# Nanobody mutations at an interface with UDP-N-acetylglucosamine 2-epimerase

The target was UDP-N-acetylglucosamine 2-epimerase from a hydrothermal vent metagenome, possibly a single domain of it.

Target sequence: MLGPVRQEVLSGYSNKSKFDKLNTKLKYFEDTQIVDDDYVQAATFSNTCRSKGVQGSHIDFLICAVAFRLKSEIFTTDNDFSYYEKHIPIQLFKM

Starting nanobody, numbered sequentially: QVQLVESGGGLVQAGGSLRLSCAASGSTTGVVTQGWYRQAPGKQRELVATIWDDGTIKYADSVKGRFTISRDNAKNTVYLQMNSLKPEDTAVYYCRHLLFTDGEYESYWGQGTQVTVSS

Predicted starting complex, target first:
């Protein structure tokens, strides 16, 4: 399911560094099913964070929604997630 | 709406134990998670332990087997039993409650309690 969506999203980027970051994030979904409720939850997380002055990408909040549903930790070096963690129910593994 | 007060911190020798308490005042309707975070000087705040509204518990790898989170809903209090303490556990420990009300999440934090583990 994610293959065609992944390719379409990546082709829209012009910055090599942003492209590499997005590609890394999309690999999170290669072995994980996304369900319709995840999109709704991602919107709720985005709205919550925005109301607190924290902006994030749609893919970031989708990662958060899936992790929330699975009660799984998020393993990332992307510092943006530490700002989300202040306001929404995600659990970061910090190394 | 919700105020959290941590207690039970202090100075302890390595190998010792402490029990932290987090007393909540105000309404806790809509709790999603309750947990403990810690922040050592010059470091980012990190998750230590979480208990979900359905009772699911998660721990950071660095504290598994040594720390136990629990709660007493009658006292509106969450605990962190810390055993086999190490100098690396030295930090300010913060209690957090995350609530979902009126379509939004709201995070409440305590002021923190200092834990210092001497070797």
């Amino acid at each position: 399911m994610l293959g065609p969506v992944r390719q379409e999203v990546l082709s829209g980027y012009s910055n090599k560094s942003k492209f590499d970051k997005l590609n890394t994030k999309l690999k999170y979904f290669e072995d994980t099913q996304i369900v319709d409720d995840d999109y709704v939850q991602a919107a709720t997380f985005s709205n919550t964070c925005r109301s607190k002055g924290v902006q994030g990408s749609h893919i970031d909040f989708l990662i958060c929604a899936v992790a929330f549903r699975l009660k799984s930790e998020i393993f990332t070096t992307d510092n943006d997630f530490s700002y989300y963690e202040k306001h929404i129910p995600i659990q970061l593994f910090k190394m | 709406q919700v105020q959290l007060v941590e207690s039970g911190g202090g100075l302890v020798q390595a190998g010792g134990s402490l029990r932290l308490s987090c007393a909540a005042s105000g309404s806790t309707t809509g709790v999603v998670t309750q947990g403990w975070y810690r922040q050592a000087p010059g470091k980012q705040r990190e998750l230590v332990a979480t208990i979900w509204d359905d009772g699911t518990i998660k721990y950071a790898d660095s504290v598994k087997g040594r720390f136990t989170i629990s709660r007493d809903n009658a006292k509106n209090t969450v605990y962190l039993q810390m055993n086999s303490l190490k100098p690396e556990d030295t930090a300010v420990y913060y209690c957090r409650h995350l609530l979902f009300t009126d379509g939004e999440y709201e995070s409440y934090w305590g002021q923190g309690t200092q834990v210092t583990v001497s070797s």

Every structure and binding outcome here was predicted by computation, and none was measured.

## CDR2 and CDR3 contacts

The mutant T56R/G103L/Y105R ranked far lower than the starting nanobody, which served as the working design. It could not be placed reliably on the target. Originally, binder Tyr105 in CDR3 had hydrogen-bonded to target Gln41 and lain against Thr44, Phe45 and Pro89, while binder Gly103 only grazed Thr44. Arginine may have suited that largely nonpolar surface poorly, and another at binder position 56 may have repelled target Lys71, which Thr56 had touched. These effects could not be separated.

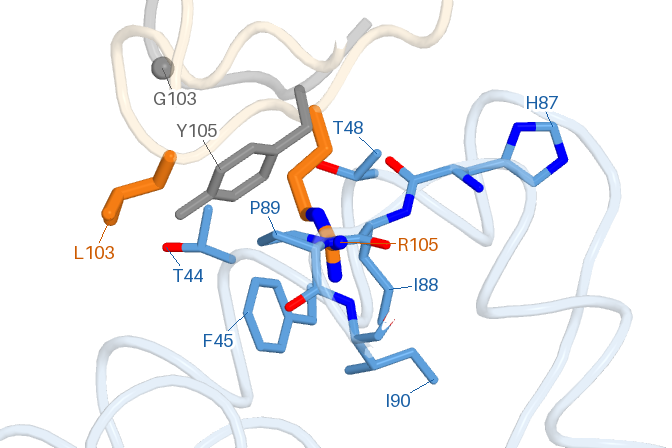
Y105R and G103L laid onto the earlier design's pose near target Thr44, Phe45 and Pro89, with old side chains gray, new ones orange and target residues blue. Only one of the repeated predictions is pictured each time, with dashes for its possible hydrogen bonds; the text counts only contacts that most of the models share.

D54Y was expected to hurt binding severely. Binder Asp54 in CDR2 had formed a salt bridge with target Lys71, and with tyrosine there the model found no dependable binding position. Loss of the negative charge was a likely cause, although the bulky ring may also have fitted badly.

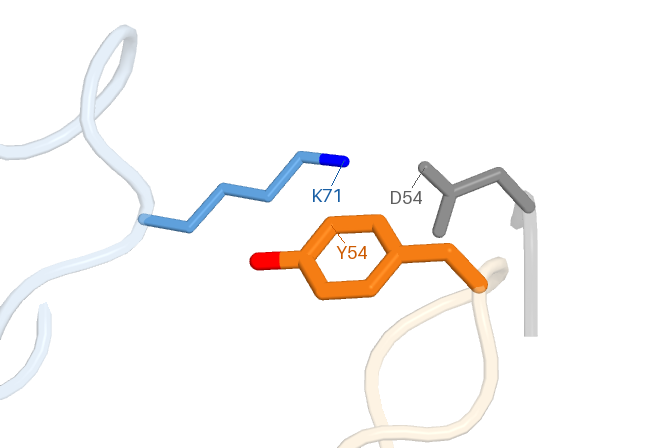
D54Y beside target Lys71.

W52I/D54W/Y105W came out far behind in the prediction, again without a credible complex. It removed the same salt bridge, enlarged the ring at binder position 105, and took away binder Trp52, which had rested against target Phe68, Lys71 and Gln91. The change at Asp54 might have been enough, given the previous mutant.

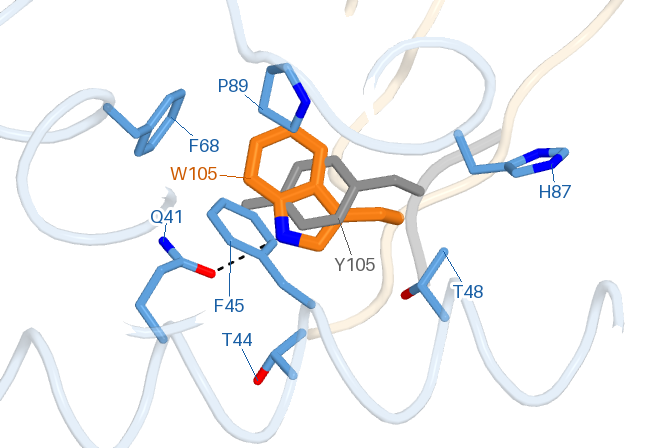
Y105W among target Gln41, Thr44, Phe45, Phe68 and Pro89.

With E106Y, predicted affinity was about the same, and the starting sequence was kept. Binder Glu106 had been paired with target Lys52, whereas tyrosine made no consistent contact. This salt bridge therefore appeared dispensable, perhaps because water competed effectively for both charges.

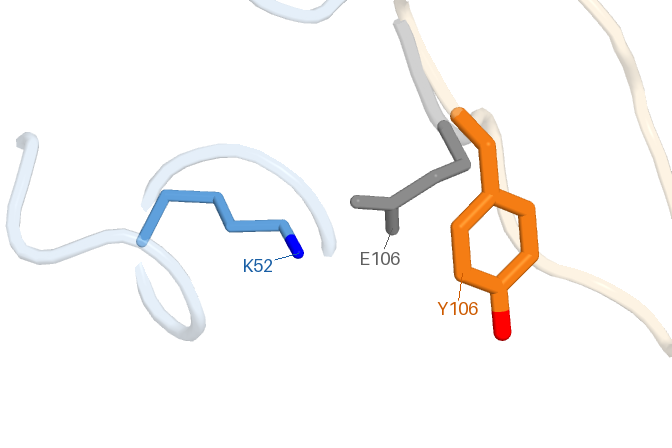
E106Y beside target Lys52.

## The target loops around Lys71 and Pro89

K58N ranked higher and became the working design. Binder Lys58 had hydrogen-bonded to the backbone of target Lys71 and leaned on Gln91. Asparagine kept the hydrogen bond but gave up the Gln91 contact, and binder Asp54 now also packed against Lys71. Removing a positive charge from beside the target's lysine may have eased repulsion.

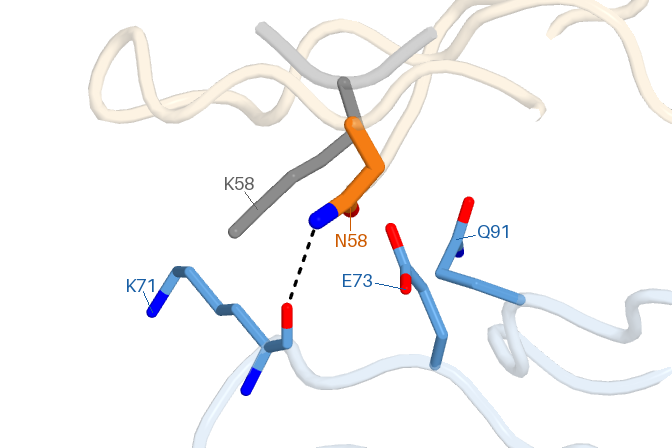
K58N with target Lys71, Glu73 and Gln91.

Predicted affinity was higher again with W52F/T56D/L98Y, and all three mutations were carried forward with K58N. Binder Phe52 retained the contacts with target Phe68 and Lys71 but no longer reached Gln91. Binder Asp56 added a salt bridge to Lys71, which threonine had merely touched. In CDR3, Tyr98 covered target Ile88 and Pro89 as leucine had, and also hydrogen-bonded to the backbone of Glu85 and Ile88.

Elsewhere, binder Asn58 gained a hydrogen bond to target Gln91, binder Glu104 gained one to Ser51, and binder Arg96 formed a salt bridge with Glu85. Some framework contacts were lost, including that of binder Tyr37 with target Glu85. The added charge pairing and backbone bonding were both plausible benefits, but no single mutation could be credited.

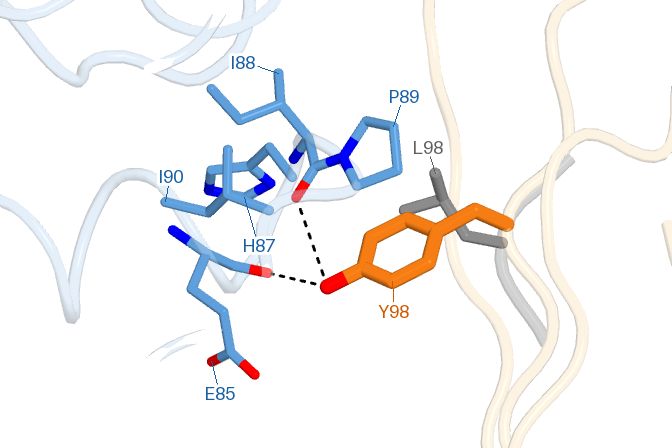
L98Y against target Glu85, His87, Ile88, Pro89 and Ile90.

## The Thr44–Lys52 helix and its neighbors

F52W/D102R/E104L came out level in the prediction and was not adopted. Binder Trp52 touched target Phe68 and Lys71 just as phenylalanine had, and position 102 made no lasting contact with either charge. Binder Leu104 traded the hydrogen bond to target Ser51 for packing against Asn47 and Thr48. The hydrogen bonds from binder Asn58 and Ser107 to the target backbone also disappeared, with no evident net cost.

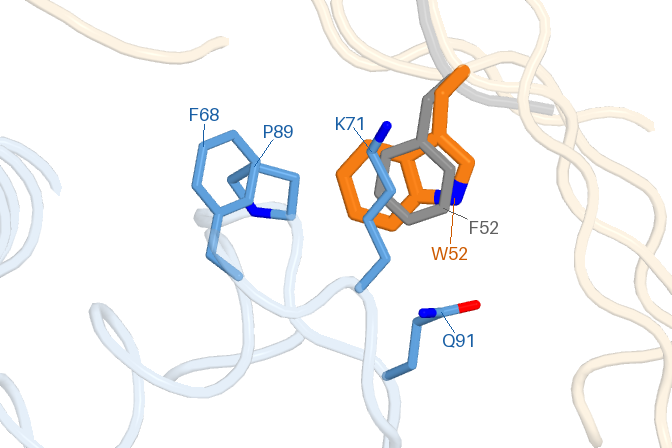
F52W near target Phe68, Lys71, Pro89 and Gln91.

By the model, E104Y was about as likely to bind as the working design, which kept its glutamate. The binder's new ring lay along target Asn47, Thr48 and Ser51 in place of the hydrogen bond to Ser51. This polar stretch of helix seemed to accept either kind of contact.

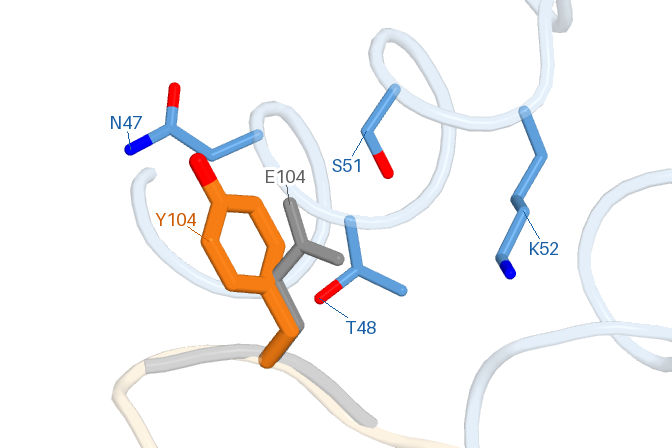
E104Y alongside target Asn47, Thr48, Ser51 and Lys52.

For F52W/Y98Q/E106P, predicted affinity was much lower. Binder Gln98 touched only target Pro89, losing tyrosine's backbone hydrogen bonds and its packing on Ile88. Binder Arg96 also lost its salt bridge to target Glu85 and its bond to the Lys86 backbone. Binder Pro106 made no steady contact, though Glu104 took over the pairing with target Lys52, and binder Trp52 reached Gln91. A weaker hold on the target's Glu85–Pro89 segment was a reasonable explanation, but proline may also have distorted CDR3.

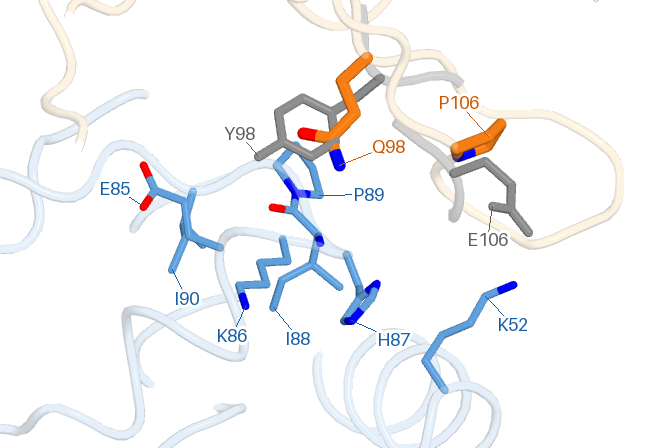
Y98Q and E106P with target Lys52 and the Glu85–Ile90 segment.

## CDR3 between the helix and the Pro89 loop

V32I/N58T/Y105G ranked lower, and the nanobody shifted on the target. In the working design, binder Tyr105 hydrogen-bonded to target Gln41 and nestled among Thr44, Phe45, Thr48, Ile88 and Pro89. Glycine preserved only the hydrogen bond from the binder's backbone to Thr48. In CDR1, Ile32 kept target Phe68 but lost Pro89, and binder Thr58 kept the bond to Gln91 but not to Lys71. Binder Thr33 came into contact with Phe68 and Pro89, while Arg96 and Tyr98 lost interactions with target Glu85. The missing ring probably contributed, although it was not the only change.

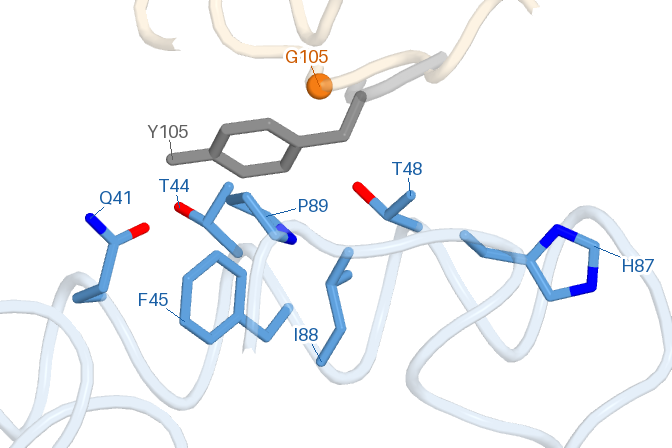
Y105G amid target Gln41, Thr44, Phe45, Thr48, Ile88 and Pro89.

The model made F52N/Y98N/E106H far less likely to bind and gave it no trustworthy placement. Small polar side chains replaced the binder's rings over target Phe68 and over Ile88 and Pro89, and the partner of target Lys52 was removed. Since that salt bridge had been expendable earlier, loss of the rings was the more plausible cause.

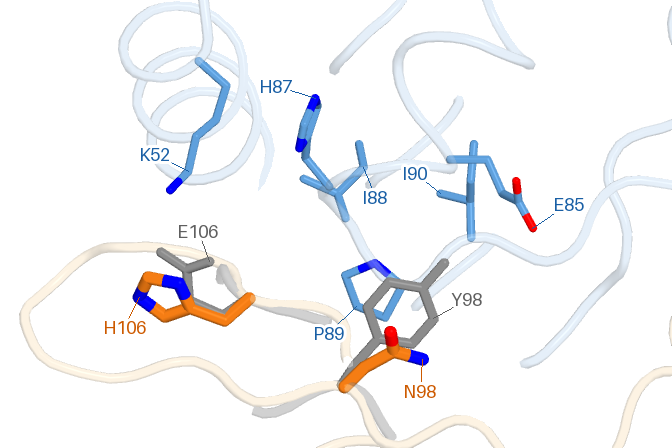
Y98N and E106H laid onto the earlier design's pose, near target Lys52, Glu85, Ile88 and Pro89.

Y105W left predicted affinity essentially unchanged, and tyrosine was retained. The binder's tryptophan covered the same target residues, extended to Phe68, and hydrogen-bonded to Thr44 instead of Gln41. Binder Val32 lost contact with target Pro89, and Asn58 lost its bond to Gln91. The site evidently had room for a larger ring and did not require the Gln41 bond.

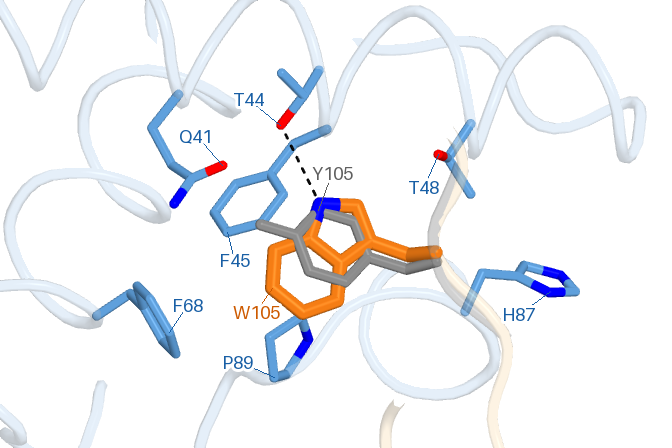
Y105W with target Gln41, Thr44, Phe45, Thr48, Phe68 and Pro89.

G103D was expected neither to help nor to hurt, and was not carried forward. Like glycine, the binder's aspartate only brushed target Thr44 and Thr48, so its charge presumably remained in solvent.

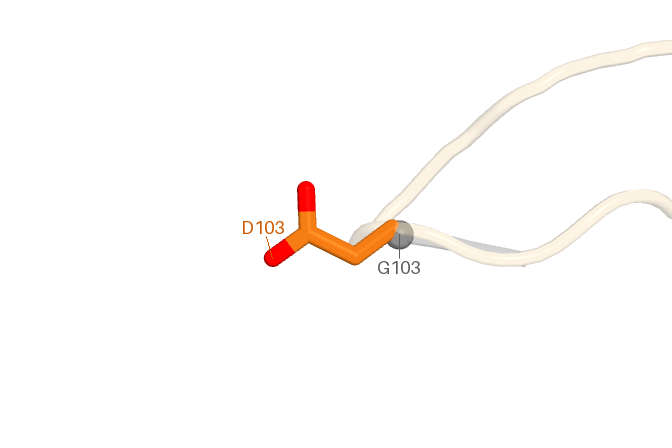
G103D, with no target residue close enough to be drawn.

Y105S came out far behind in the prediction, which yielded no reliable complex. Serine kept a hydroxyl group but was too short to span the gap that the binder's tyrosine had filled between target Phe45 and Pro89. The result pointed to the ring as the important feature.

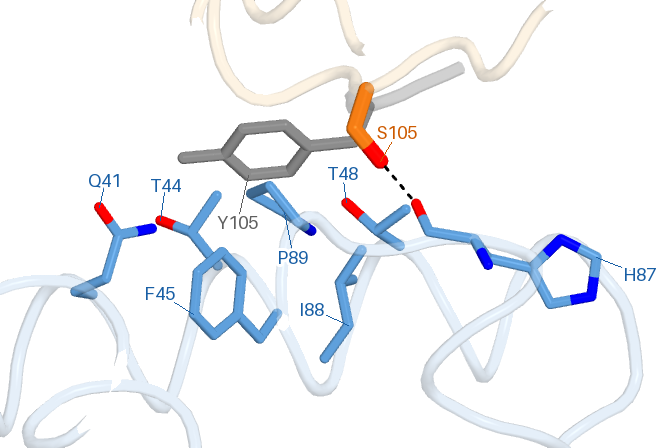
Y105S facing target Gln41, Thr44, Phe45, Thr48 and Pro89.

Y105N likewise ranked far lower, with no convincing position on the target. The binder's amide could form hydrogen bonds but offered little nonpolar surface to target Phe45, Ile88 and Pro89. The contacts did not explain why serine and asparagine fared worse than the triple mutant carrying glycine here.

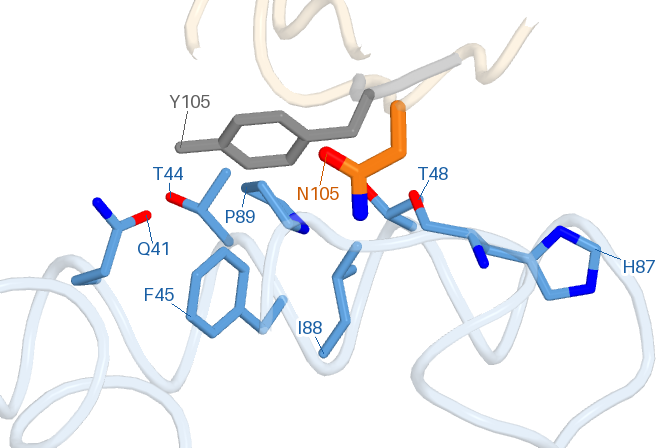
Y105N laid onto the earlier design's pose, near target Phe45, Thr48, Ile88 and Pro89.

## The Glu85–Pro89 segment and the Phe68 and Phe45 surfaces

R96G/Y98I/G103R was expected to hurt greatly, and the binder moved on the target. Binder Arg96 had bonded to the backbone of target Glu85 and Lys86 and paired with the Glu85 side chain, none of which glycine replaced. Binder Ile98 still covered Ile88 and Pro89 but lacked tyrosine's hydrogen bonds, and Arg103 scarcely met target Thr44. Contacts from binder Asn58, Phe100 and Glu104 were lost as well. Nonpolar packing alone seemed insufficient at this segment, though the mutations were not tested separately.

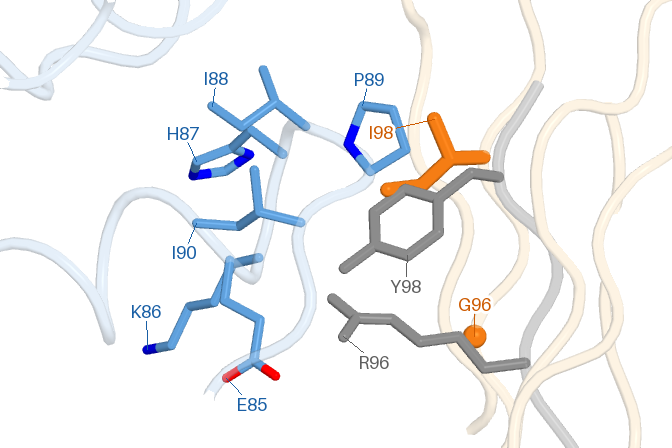
Y98I and R96G against target Glu85, Lys86, His87, Ile88 and Pro89.

F52W on its own ranked about the same as the working design, so phenylalanine stayed. Either binder ring lay against target Phe68 and Lys71. With tryptophan, binder Asn58 lost its bond to the Lys71 backbone and Tyr105 lost contact with target Ile88. This neutral reversal suggested that the earlier gain from W52F/T56D/L98Y had come mainly from T56D, L98Y or both.

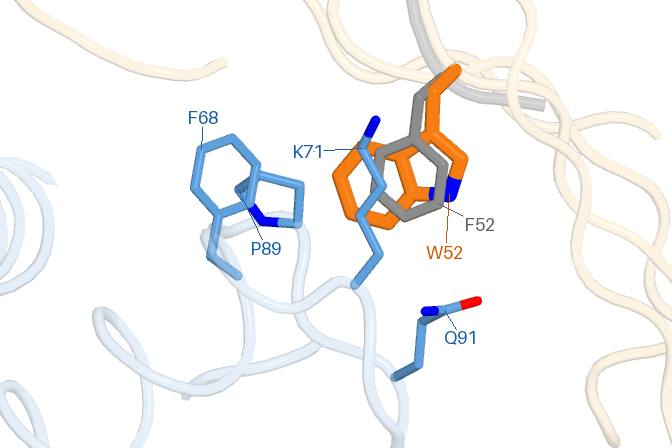
F52W against target Phe68, Lys71, Pro89 and Gln91.

With Y105L, predicted affinity was far lower. The binder's leucine touched only target Phe45, giving up the rest of tyrosine's packing and its hydrogen bonds. Binder Thr33 and Tyr98 picked up contacts with target Phe68 and His87, respectively, but Val32 lost Pro89, and Thr50 and Asn58 lost their bonds to Gln91. Hydrophobicity alone was apparently not enough, and the site seemed to need the breadth of an aromatic ring.

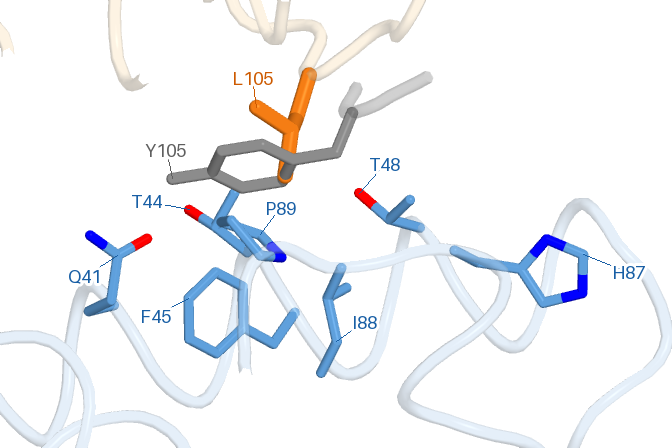
Y105L among target Gln41, Thr44, Phe45, Thr48, Ile88 and Pro89.

## The whole interface

The best design carried W52F/T56D/K58N/L98Y. It ranked far higher than the starting nanobody, and its predicted interface was of moderate confidence.

Final sequence: QVQLVESGGGLVQAGGSLRLSCAASGSTTGVVTQGWYRQAPGKQRELVATIFDDGDINYADSVKGRFTISRDNAKNTVYLQMNSLKPEDTAVYYCRHYLFTDGEYESYWGQGTQVTVSS

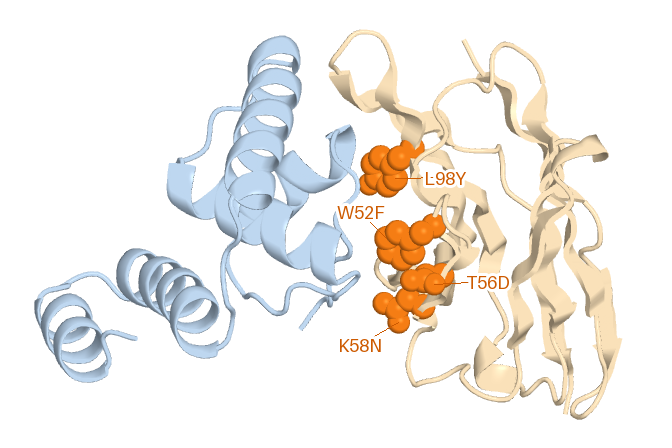
The final complex, with the target pale blue, the binder pale orange and the side chains that differ from the start as orange spheres.

The predictions most clearly favored a large aromatic residue at binder position 105, between the target's Thr44–Thr48 helical turn and Ile88–Pro89. Tyrosine and tryptophan both served, whereas serine, asparagine and leucine were each expected to hurt severely.

Around target Lys71, they favored an acidic CDR2 with Asp54 intact, asparagine rather than lysine at 58, and probably Asp56. Phenylalanine or tryptophan at binder position 52 covered the neighboring target Phe68 about equally well. At the target's Glu85–Pro89 segment, the favored designs combined Arg96 and Tyr98, which together supplied backbone hydrogen bonds, a salt bridge and nonpolar packing. The evidence for Asp56, Arg96 and Tyr98 came only from combined mutations.

Binder positions 102, 103, 104 and 106 each accepted a substitution without predicted gain or loss. The changes to avoid, by the model, were replacing Asp54 with an aromatic residue, removing the ring at 105, and probably giving up the ring at 52 or the hold of Arg96 and Tyr98 on the target backbone.